The target is a heavy-metal-associated domain-containing protein from Bizionia myxarmorum, or possibly one domain of it.

Target sequence: MRLTNSLNFNHYIMIDTYTISGMTCSGCKKSVEEALLKLEAIDAVNINLETAEAKITMNKKVEMAILQDALSGSYTISKKEKSHIFKRFKI

The binder is an antibody Fv, which starts as: VH: EVKLVESGGGLVQPGGSLSLSCAASGFTFSDYTMTWVRQPPGKALEWLALIRRKKKKETTEYSASVKGRFTISRDNSQSILYLQMNALRAEDSATYYCTRLDNGIDALDYWGQGTTLTVSS VL: DIQMTQSPASLSVSVGETVTITCRATKNVYKMLAWYQQKQGRSPQLLVYAADNLADGVPSRFSGSGSGTQFSLRINSLQSEDFGNYYCQHLYGPPYTFGGGTKLEIK

Folding the sequences together gives this model.
């Protein structure tokens, strides 16, 4: 088995959730998906319009500035903050 | 080892057509975005087109200089990259290189030896 | 489309000298910039990726630097095998345009 000359390309998959404001319709959803998918590092984009959330599957880390630049000026992307949640398990 | 071998170059009249192919070996072809780059004699490299890896649905992109005239395609079962060139012009005369885009490093990491197209009247 | 302006277009130097080749992008490409070496009659070969990482097998006398819109390739202690053409290319997004090239000649 031979690795590339430059890097040991591992098949890492990173999935992060982002908030993208400014999406108001299915056409906006498609435009955002297409714009992000032009980035070679992005394998998939799954958008929930009701929550304005985008689950982005990446094969390497993509900086927030690069994600923002890929979108038109009508859209703003930010990383979803974790919330502190007490979980209770029921039997 | 990674190998890329182009073929199909030759002499064509203006307005003619030609198809190039690139046989790939030594890597999982369907996992990589593949690219055509050309170089006219004594001139700079020119990026022409890409076809994305299977996971990205094999979508294509073209430079403005060839869009509408050239078509990039791939056969993942045979590990072959293609470039169909139509409506050829004198300025299309060049050596054509098959290259692999490595998305881990964002660079063209392997290049074929090239195949030469001459368009003359 | 993003254009890459490379300078100088040619350079005549002696073995042992240090040279710097520059590349300017018309738009921020971050560190998504590669350098290639093409010796006469040969295919291009990757030298530097992501602006400042040497490809495997590239001698340490080569170094890349820069980010955003301005980038440099430096060759310390030039060797006879270093003569040829050098190209930059951005990998920010298609079209992935190349610089115009720099021909490095022996004086």
């Amino acid at each position: 088995m031979r690795l590339t000359n430059s890097l040991n390309f591992n098949h890492y998959i990173m999935i992060d959730t982002y908030t993208i404001s400014g999406m108001t319709c299915s056409g906006c959803k498609k435009s955002v998906e297409e714009a992000l998918l032009k980035l070679e590092a992005i394998d998939a984009v799954n958008i929930n319009l009701e929550t304005a959330e985008a689950k982005i599957t990446m094969n390497k880390k993509v900086e927030m500035a690069i994600l923002q630049d890929a979108l038109s000026g009508s859209y703003t992307i930010s990383k979803k903050e974790k919330s502190h949640i007490f979980k209770r398990f029921k039997i | 080892e990674v190998k890329l071998v182009e073929s199909g170059g030759g002499l064509v009249q203006p307005g003619g057509s030609l198809s190039l192919s690139c046989a790939a070996s030594g890597f999982t072809f369907s996992d990589y975005t593949m690219t055509w780059v050309r170089q006219p004699p004594g001139k700079a490299l020119e990026w022409l087109a890409l076809i994305r890896r299977k996971k990205k649905k094999e979508t294509t992109e073209y430079s403005a200089s060839v869009k509408g005239r050239f078509t990039i395609s791939r056969d993942n079962s045979q590990s072959i990259l293609y470039l169909q060139m139509n409506a050829l012009r004198a300025e299309d005369s060049a050596t054509y290189y098959c290259t692999r885009l490595d998305n881990g490093i964002d660079a063209l990491d392997y290049w074929g030896q090239g195949t030469t197209l001459t368009v003359s009247s | 489309d993003i254009q890459m302006t490379q300078s100088p277009a040619s350079l005549s130097v002696s073995v042992g000298e240090t040279v710097t080749i520059t590349c300017r992008a018309t738009k921020n490409v971050y560190k998504m910039l590669a350098w290639y070496q093409q010796k006469q009659g040969r295919s291009p070969q990757l030298l530097v990726y992501a602006a400042d990482n040497l490809a495997d097998g590239v001698p340490s006398r080569f170094s890349g630097s820069g980010s955003g819109t301005q980038f440099s390739l430096r060759i310390n202690s030039l060797q006879s095998e270093d003569f040829g053409n050098y190209y930059c290319q951005h990998l920010y997004g298609p079209p992935y345009t190349f610089g115009g090239g720099t021909k490095l000649e022996i004086k």

The site takes in a stretch running from helical L37 and K38 through the loop L39 to I42 and on to strand residue D43. It also includes loop residues F9, N10, N59, K60 and I91, and a helical face made of A65, I66, D69 and A70. Binder residues carry H: or L: for the heavy or light chain, and target residues have no prefix. Numbering is sequential along each chain and follows no antibody scheme. All structures and binding effects here are computed, and none has been measured.

In the starting design, H:R53 forms salt bridges with E40 and D43, while H:K56 hydrogen-bonds to the neighbouring target backbone. H:T33, H:L101 and H:N103 gather around E40, H:D106 pairs with K60, and L:Y30 rests on the helical face. This design is the initial running best, and each mutant is built on the running best of the moment.

The predicted affinity conferred by H:K56W+H:L101Q trails that of the running best by a wide margin. H:K56, in CDR-H2, hydrogen-bonds to the backbone of L37, L39 and I42, and H:L101, in CDR-H3, packs against E40. The mutant cannot be placed reliably, so its contacts are unknown. A lysine ammonium group suits the carbonyls at a helix end in a way tryptophan cannot, and glutamine makes position 101 more polar. Either edit could be responsible.

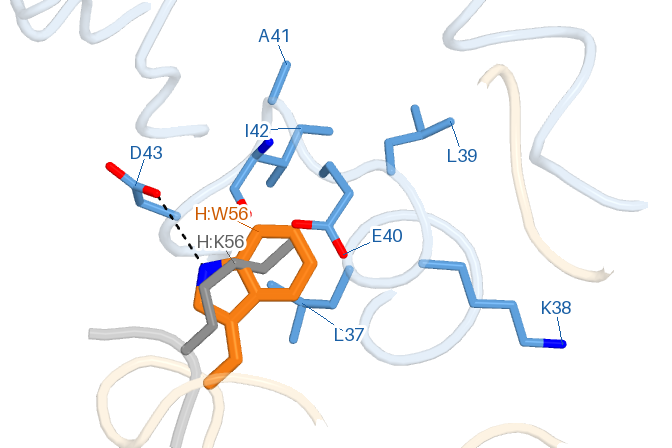
H:K56W beside target residues L37 to D43, with the old side chain gray, the new one orange and the target's residues blue. Each close-up shows one of several predicted models, with close polar atoms joined by dashes; the text counts only contacts that most of the models share.

H:R52M against the running best gives the predicted advantage to the running best. This CDR-H2 arginine only grazes L37, K38 and E40. Methionine still brushes L37 and K38 but no longer reaches E40, and the binder shifts on the target. Such light contacts explain little, though a positive charge near E40 may help hold the pose.

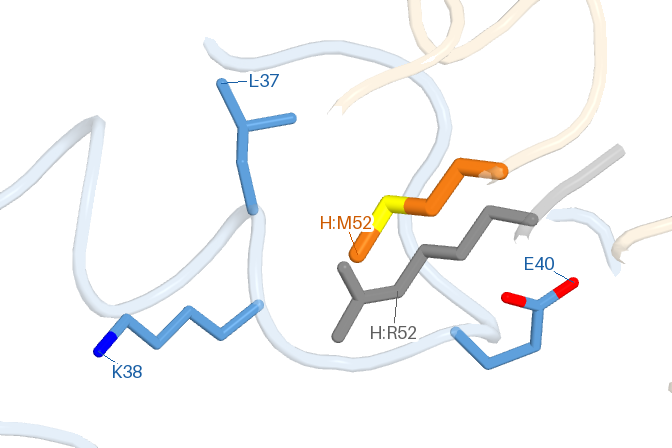
H:R52M with target residues L37, K38 and E40.

H:K55V+L:Y30F is expected to produce tighter binding, and it becomes the running best. In CDR-H2, H:K55 skims I13 and D43, and valine skims only D43. In CDR-L1, phenylalanine keeps the tyrosine's packing on A65, I66 and D69 but gives up its hydrogen bonds to D69 and the A65 backbone. The ring therefore seems to matter more than the hydroxyl on this partly nonpolar face. The pose also moves, bringing L:K27 into a salt bridge with D69, and H:I105 and L:Y49 against target residue L3.

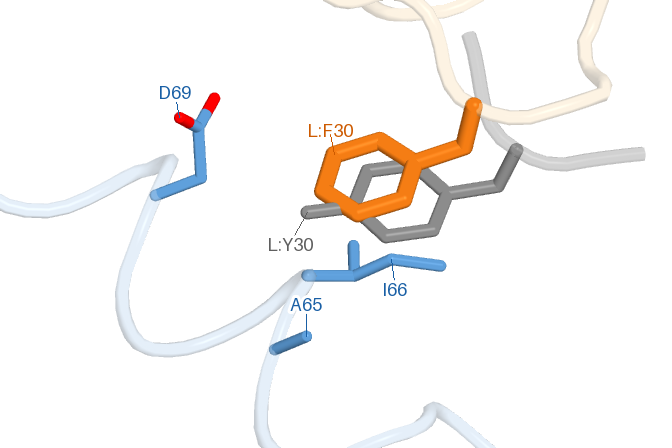
L:Y30F with target residues A65, I66 and D69.

The reversion H:V55K makes for an essentially unchanged binder in the prediction, so valine stays. Lysine regains its faint contact with I13, while H:K56 stops packing on D43, and H:I105 and L:Y49 leave target L3. Those contacts appear dispensable. This mutant differs from the start only by L:Y30F, which points to the phenylalanine as the source of the preceding gain.

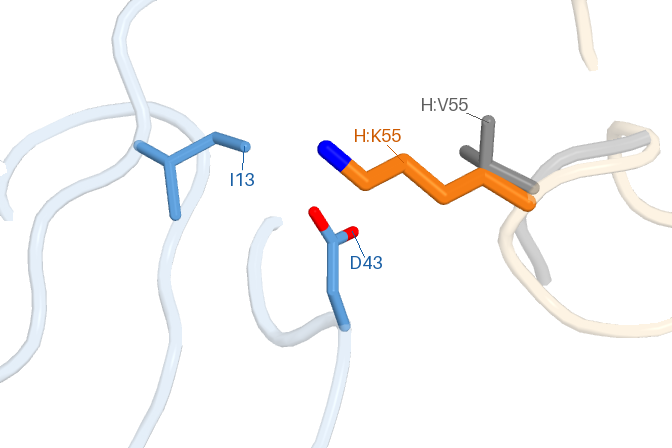
H:V55K with target residues I13 and D43.

H:N103S is predicted to bind more tightly than the running best and is carried forward. At this CDR-H3 position, serine does what asparagine did: it packs on E40, hydrogen-bonds to N59 and uses its backbone to bond to K60. The difference appears next door, where H:G104 gains a backbone hydrogen bond to K60, while the contacts with target L3 fall away. The smaller polar side chain plausibly lets the loop settle closer to K60.

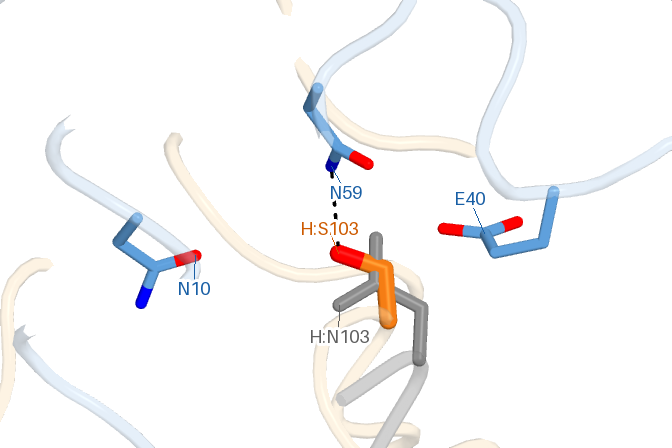
H:N103S with target residues N10, E40 and N59.

The computed affinity of H:I105Y+L:Y92N roughly equals that of the running best, and neither edit is kept. Position 105 in CDR-H3 trades a glancing contact with K60 for one with T4. In CDR-L3, L:Y92 hydrogen-bonds to D69 and the A70 backbone, whereas the shorter asparagine merely brushes L39 and D69. New packing of L:M32 on I66 and L:D56 on M1 may compensate, or the tyrosine's bonds may contribute little.

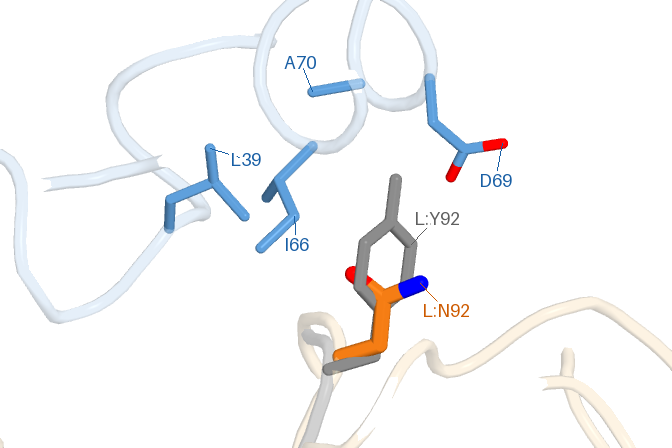
L:Y92N with target residues L39, I66, D69 and A70.

H:Y110F+L:D56H against the running best is a predicted tie, and the pair is set aside. Neither position, in CDR-H3 and CDR-L2 respectively, holds a lasting contact with the target before or after. The hydroxyl and the negative charge that are removed evidently have little to do at this interface.

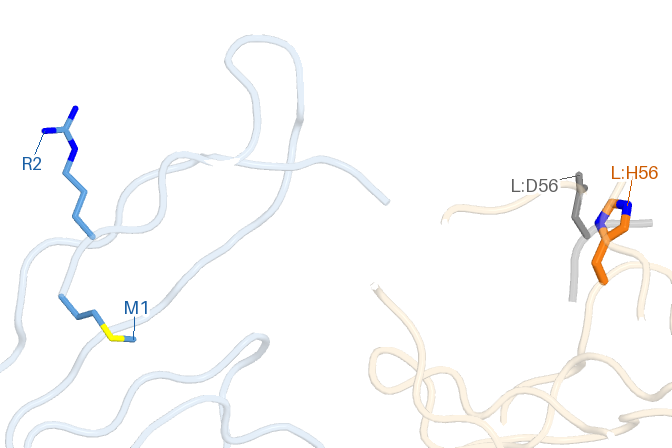
L:D56H with target residues M1 and R2.

H:D31E leaves modelled binding about where it was and is not adopted. The edit lengthens an acidic CDR-H1 side chain by a methylene, but glutamate, like aspartate, finds no stable partner on the target.

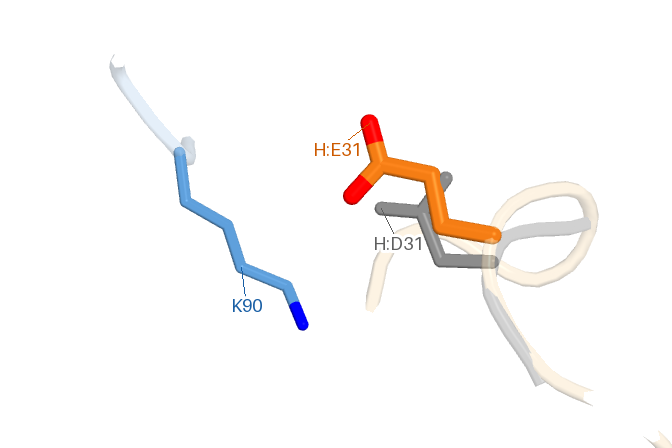
H:D31E with target residue K90.

H:S103N+H:G104S makes for a worse predicted binder and is dropped. Asparagine retains the contacts with E40, N59 and K60, but serine at 104 loses the glycine's backbone bond to K60 and sits only loosely by F9 and K60. That bond arrived with H:S103, so restoring asparagine could account for the decline, although the two edits are not separated here.

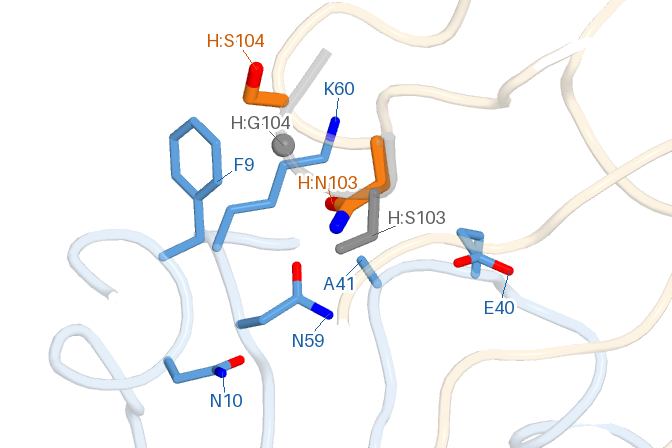
H:S103N+H:G104S with target residues F9, N10, E40, A41, N59 and K60.

L:M32I is computed to be on par with the running best, so methionine remains. This CDR-L1 residue has no persistent contact in the running best, and isoleucine just reaches I66. The pairing is suitably hydrophobic but probably too slight to count.

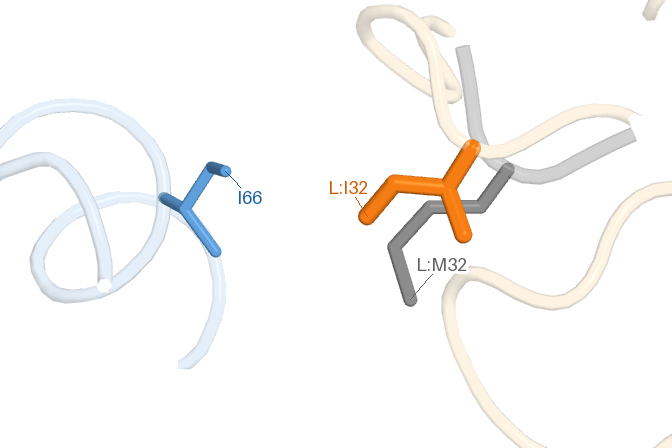
L:M32I with target residue I66.

The predicted affinity conferred by H:G104W+L:Y92R about matches that of the running best, which stands. Tryptophan keeps the backbone bond to K60 and adds packing against it, so there is room for bulk at 104. Arginine replaces the tyrosine's hydrogen bonds with a salt bridge to D69 and a bond to its backbone, and L:M32 packs on I66. These are chemically sensible contacts, but together they bring no net gain.

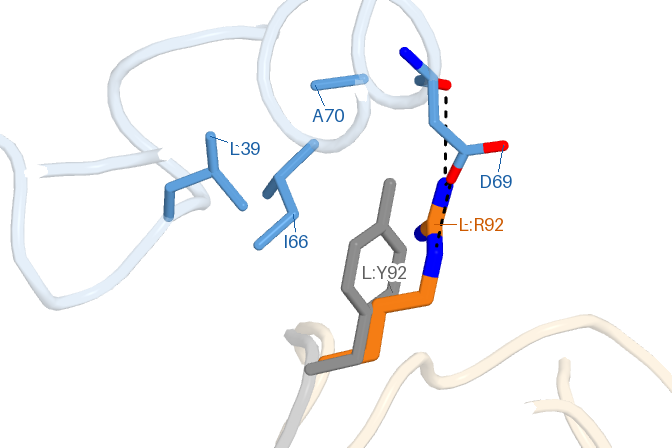
L:Y92R with target residues L39, I66, D69 and A70.

H:R53V+H:K56E against the running best gives the running best a large predicted advantage. H:R53 bonds to the E40 backbone and pairs with both E40 and D43. H:K56 bonds to the L37, L39 and I42 backbone and packs on I42 and D43. No trustworthy pose emerges for the mutant. Valine cannot form salt bridges, and glutamate would bring negative charge to carbonyls and carboxylates that probably repel it. Both mutants that replace H:K56 fare very poorly, but each carries a second edit, so the lysine's own share is uncertain.

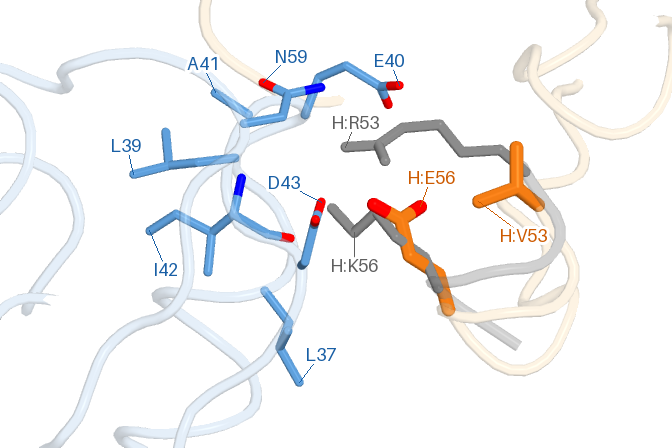
H:R53V+H:K56E, overlaid on the earlier design's pose, with target residues L37, L39, E40, A41, I42, D43 and N59.

H:T33N+H:G104I is expected to leave binding largely unaltered and is not retained. Asparagine in CDR-H1 preserves the threonine's hydrogen bond to E40. Isoleucine keeps the backbone bond to K60 and adds packing on N59, though H:S103 loses its own bond to K60. Meanwhile E40 exchanges its salt bridge with H:R53 for bridges with H:R52 and H:K56. The basic cluster in CDR-H2 seems able to satisfy E40 in more than one way.

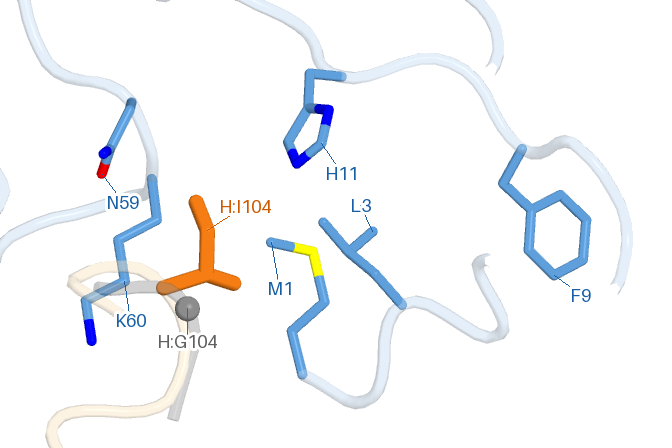
H:G104I with target residues M1, L3, F9, H11, N59 and K60.

H:R52I makes for a far worse binder in the prediction and is discarded. The arginine's light contacts with L37, K38 and E40 disappear, and L:M32 picks up packing on I66. The contacts do not account for so large a drop. Both nonpolar replacements at 52 are unfavourable, which suggests that arginine supplies useful charge near E40 or supports the shape of CDR-H2. A β-branched isoleucine may disturb that shape more than flexible methionine does.

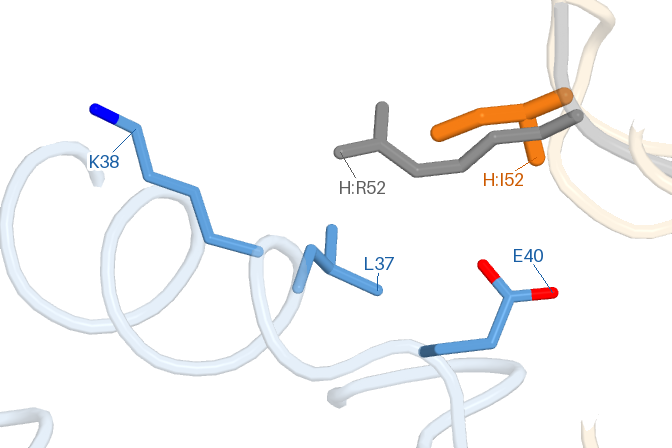
H:R52I with target residues L37, K38 and E40.

H:G104L+L:G93L is predicted to bind more tightly and takes over as the running best. H:L104 keeps the backbone bond to K60 and adds packing on F9 and N59. In CDR-L3, where glycine hardly reached K38, L:L93 packs on K38 and L39, and the adjacent L:Y92 gains packing on D69. Both leucines appear to fill space that glycine left open, and neither is tested alone.

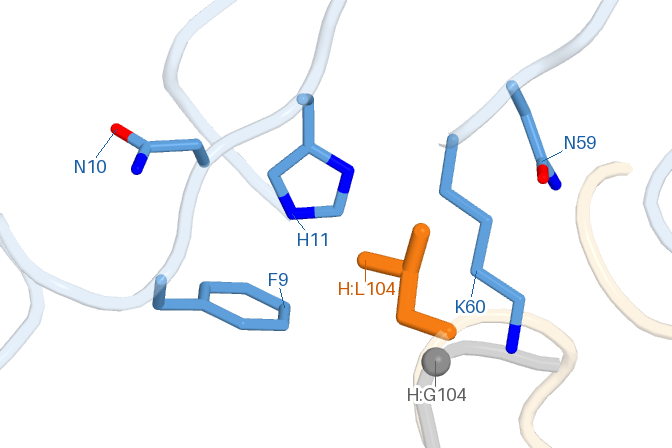
H:G104L with target residues F9, N10, H11, N59 and K60.

The modelled affinity of L:Y96D is about equal to that of the running best, so tyrosine stays. This CDR-L3 ring lies at the fringe of K38 and E40, and aspartate makes no consistent contact. Having a lysine nearby is not enough to give the short acid a salt bridge.

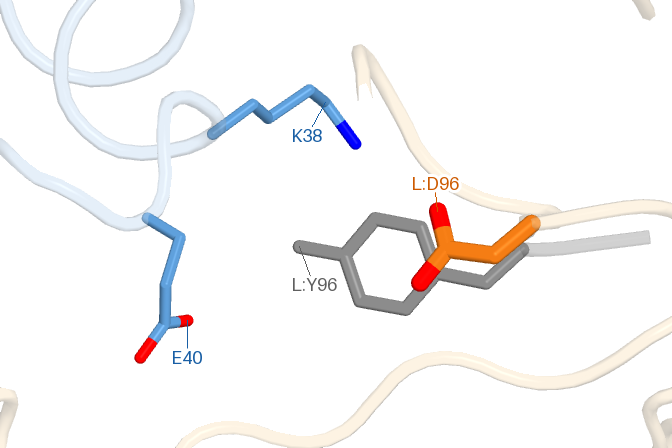
L:Y96D with target residues K38 and E40.

H:L104Y against the running best is a computed tie, and leucine is retained. Tyrosine keeps the backbone bond to K60 but loses the packing on F9 and N59. That packing thus seems nonessential, which hints, without proving, that L:G93L supplies much of the gain from the leucine pair.

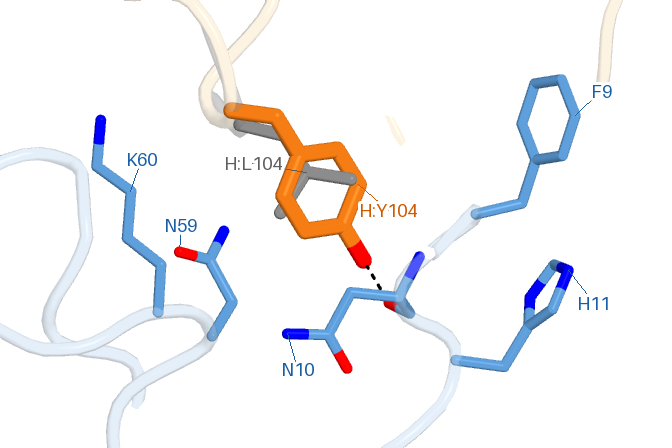
H:L104Y with target residues F9, N10, H11, N59 and K60.

The best design overall carries H:K55V+H:N103S+H:G104L+L:Y30F+L:G93L. It is predicted to bind far better than the start, and its interface is modelled with confidence.

Final sequence: VH: EVKLVESGGGLVQPGGSLSLSCAASGFTFSDYTMTWVRQPPGKALEWLALIRRKVKKETTEYSASVKGRFTISRDNSQSILYLQMNALRAEDSATYYCTRLDSLIDALDYWGQGTTLTVSS VL: DIQMTQSPASLSVSVGETVTITCRATKNVFKMLAWYQQKQGRSPQLLVYAADNLADGVPSRFSGSGSGTQFSLRINSLQSEDFGNYYCQHLYLPPYTFGGGTKLEIK

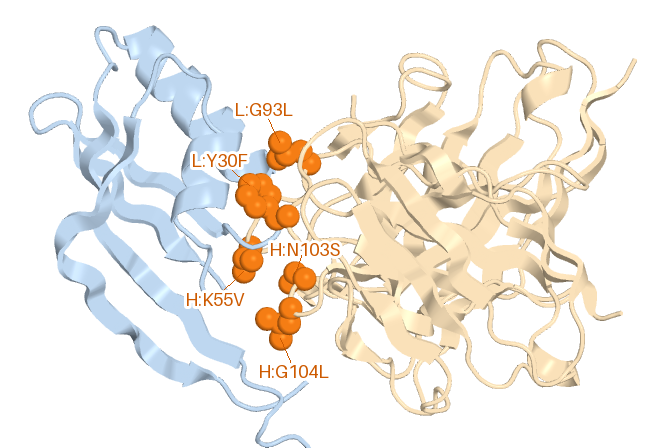
The whole final complex, with the target pale blue, the binder pale orange and the side chains that differ from the start shown as orange spheres.

For this target, the predictions favor a basic CDR-H2 facing the stretch from L37 to D43. That means H:R53 pairing with E40 and D43, H:K56 bonding to the backbone, and arginine at H:52 despite its sparse contacts. Around E40, the best design also has a hydrogen-bonding side chain at H:33, where threonine or asparagine makes the bond, and leucine packing at H:101. Framework residue H:E61 adds a salt bridge with K38.

At N59 and K60, they favor a small polar serine at H:103 and a backbone hydrogen bond from H:104, which accepts glycine or several bulky side chains. H:D106 supplies a countercharge for K60. On the light chain, they favor phenylalanine at L:30 against A65, I66 and D69 and, more tentatively, leucine at L:93 against K38 and L39. L:92 appears tolerant, and the edits tried at H:31, H:55, H:105, H:110, L:32, L:56 and L:96 show no clear benefit. The changes to avoid are nonpolar residues at H:52, a return to asparagine at H:103 and, on the evidence of paired edits, loss of the positive charges at H:53 and H:56.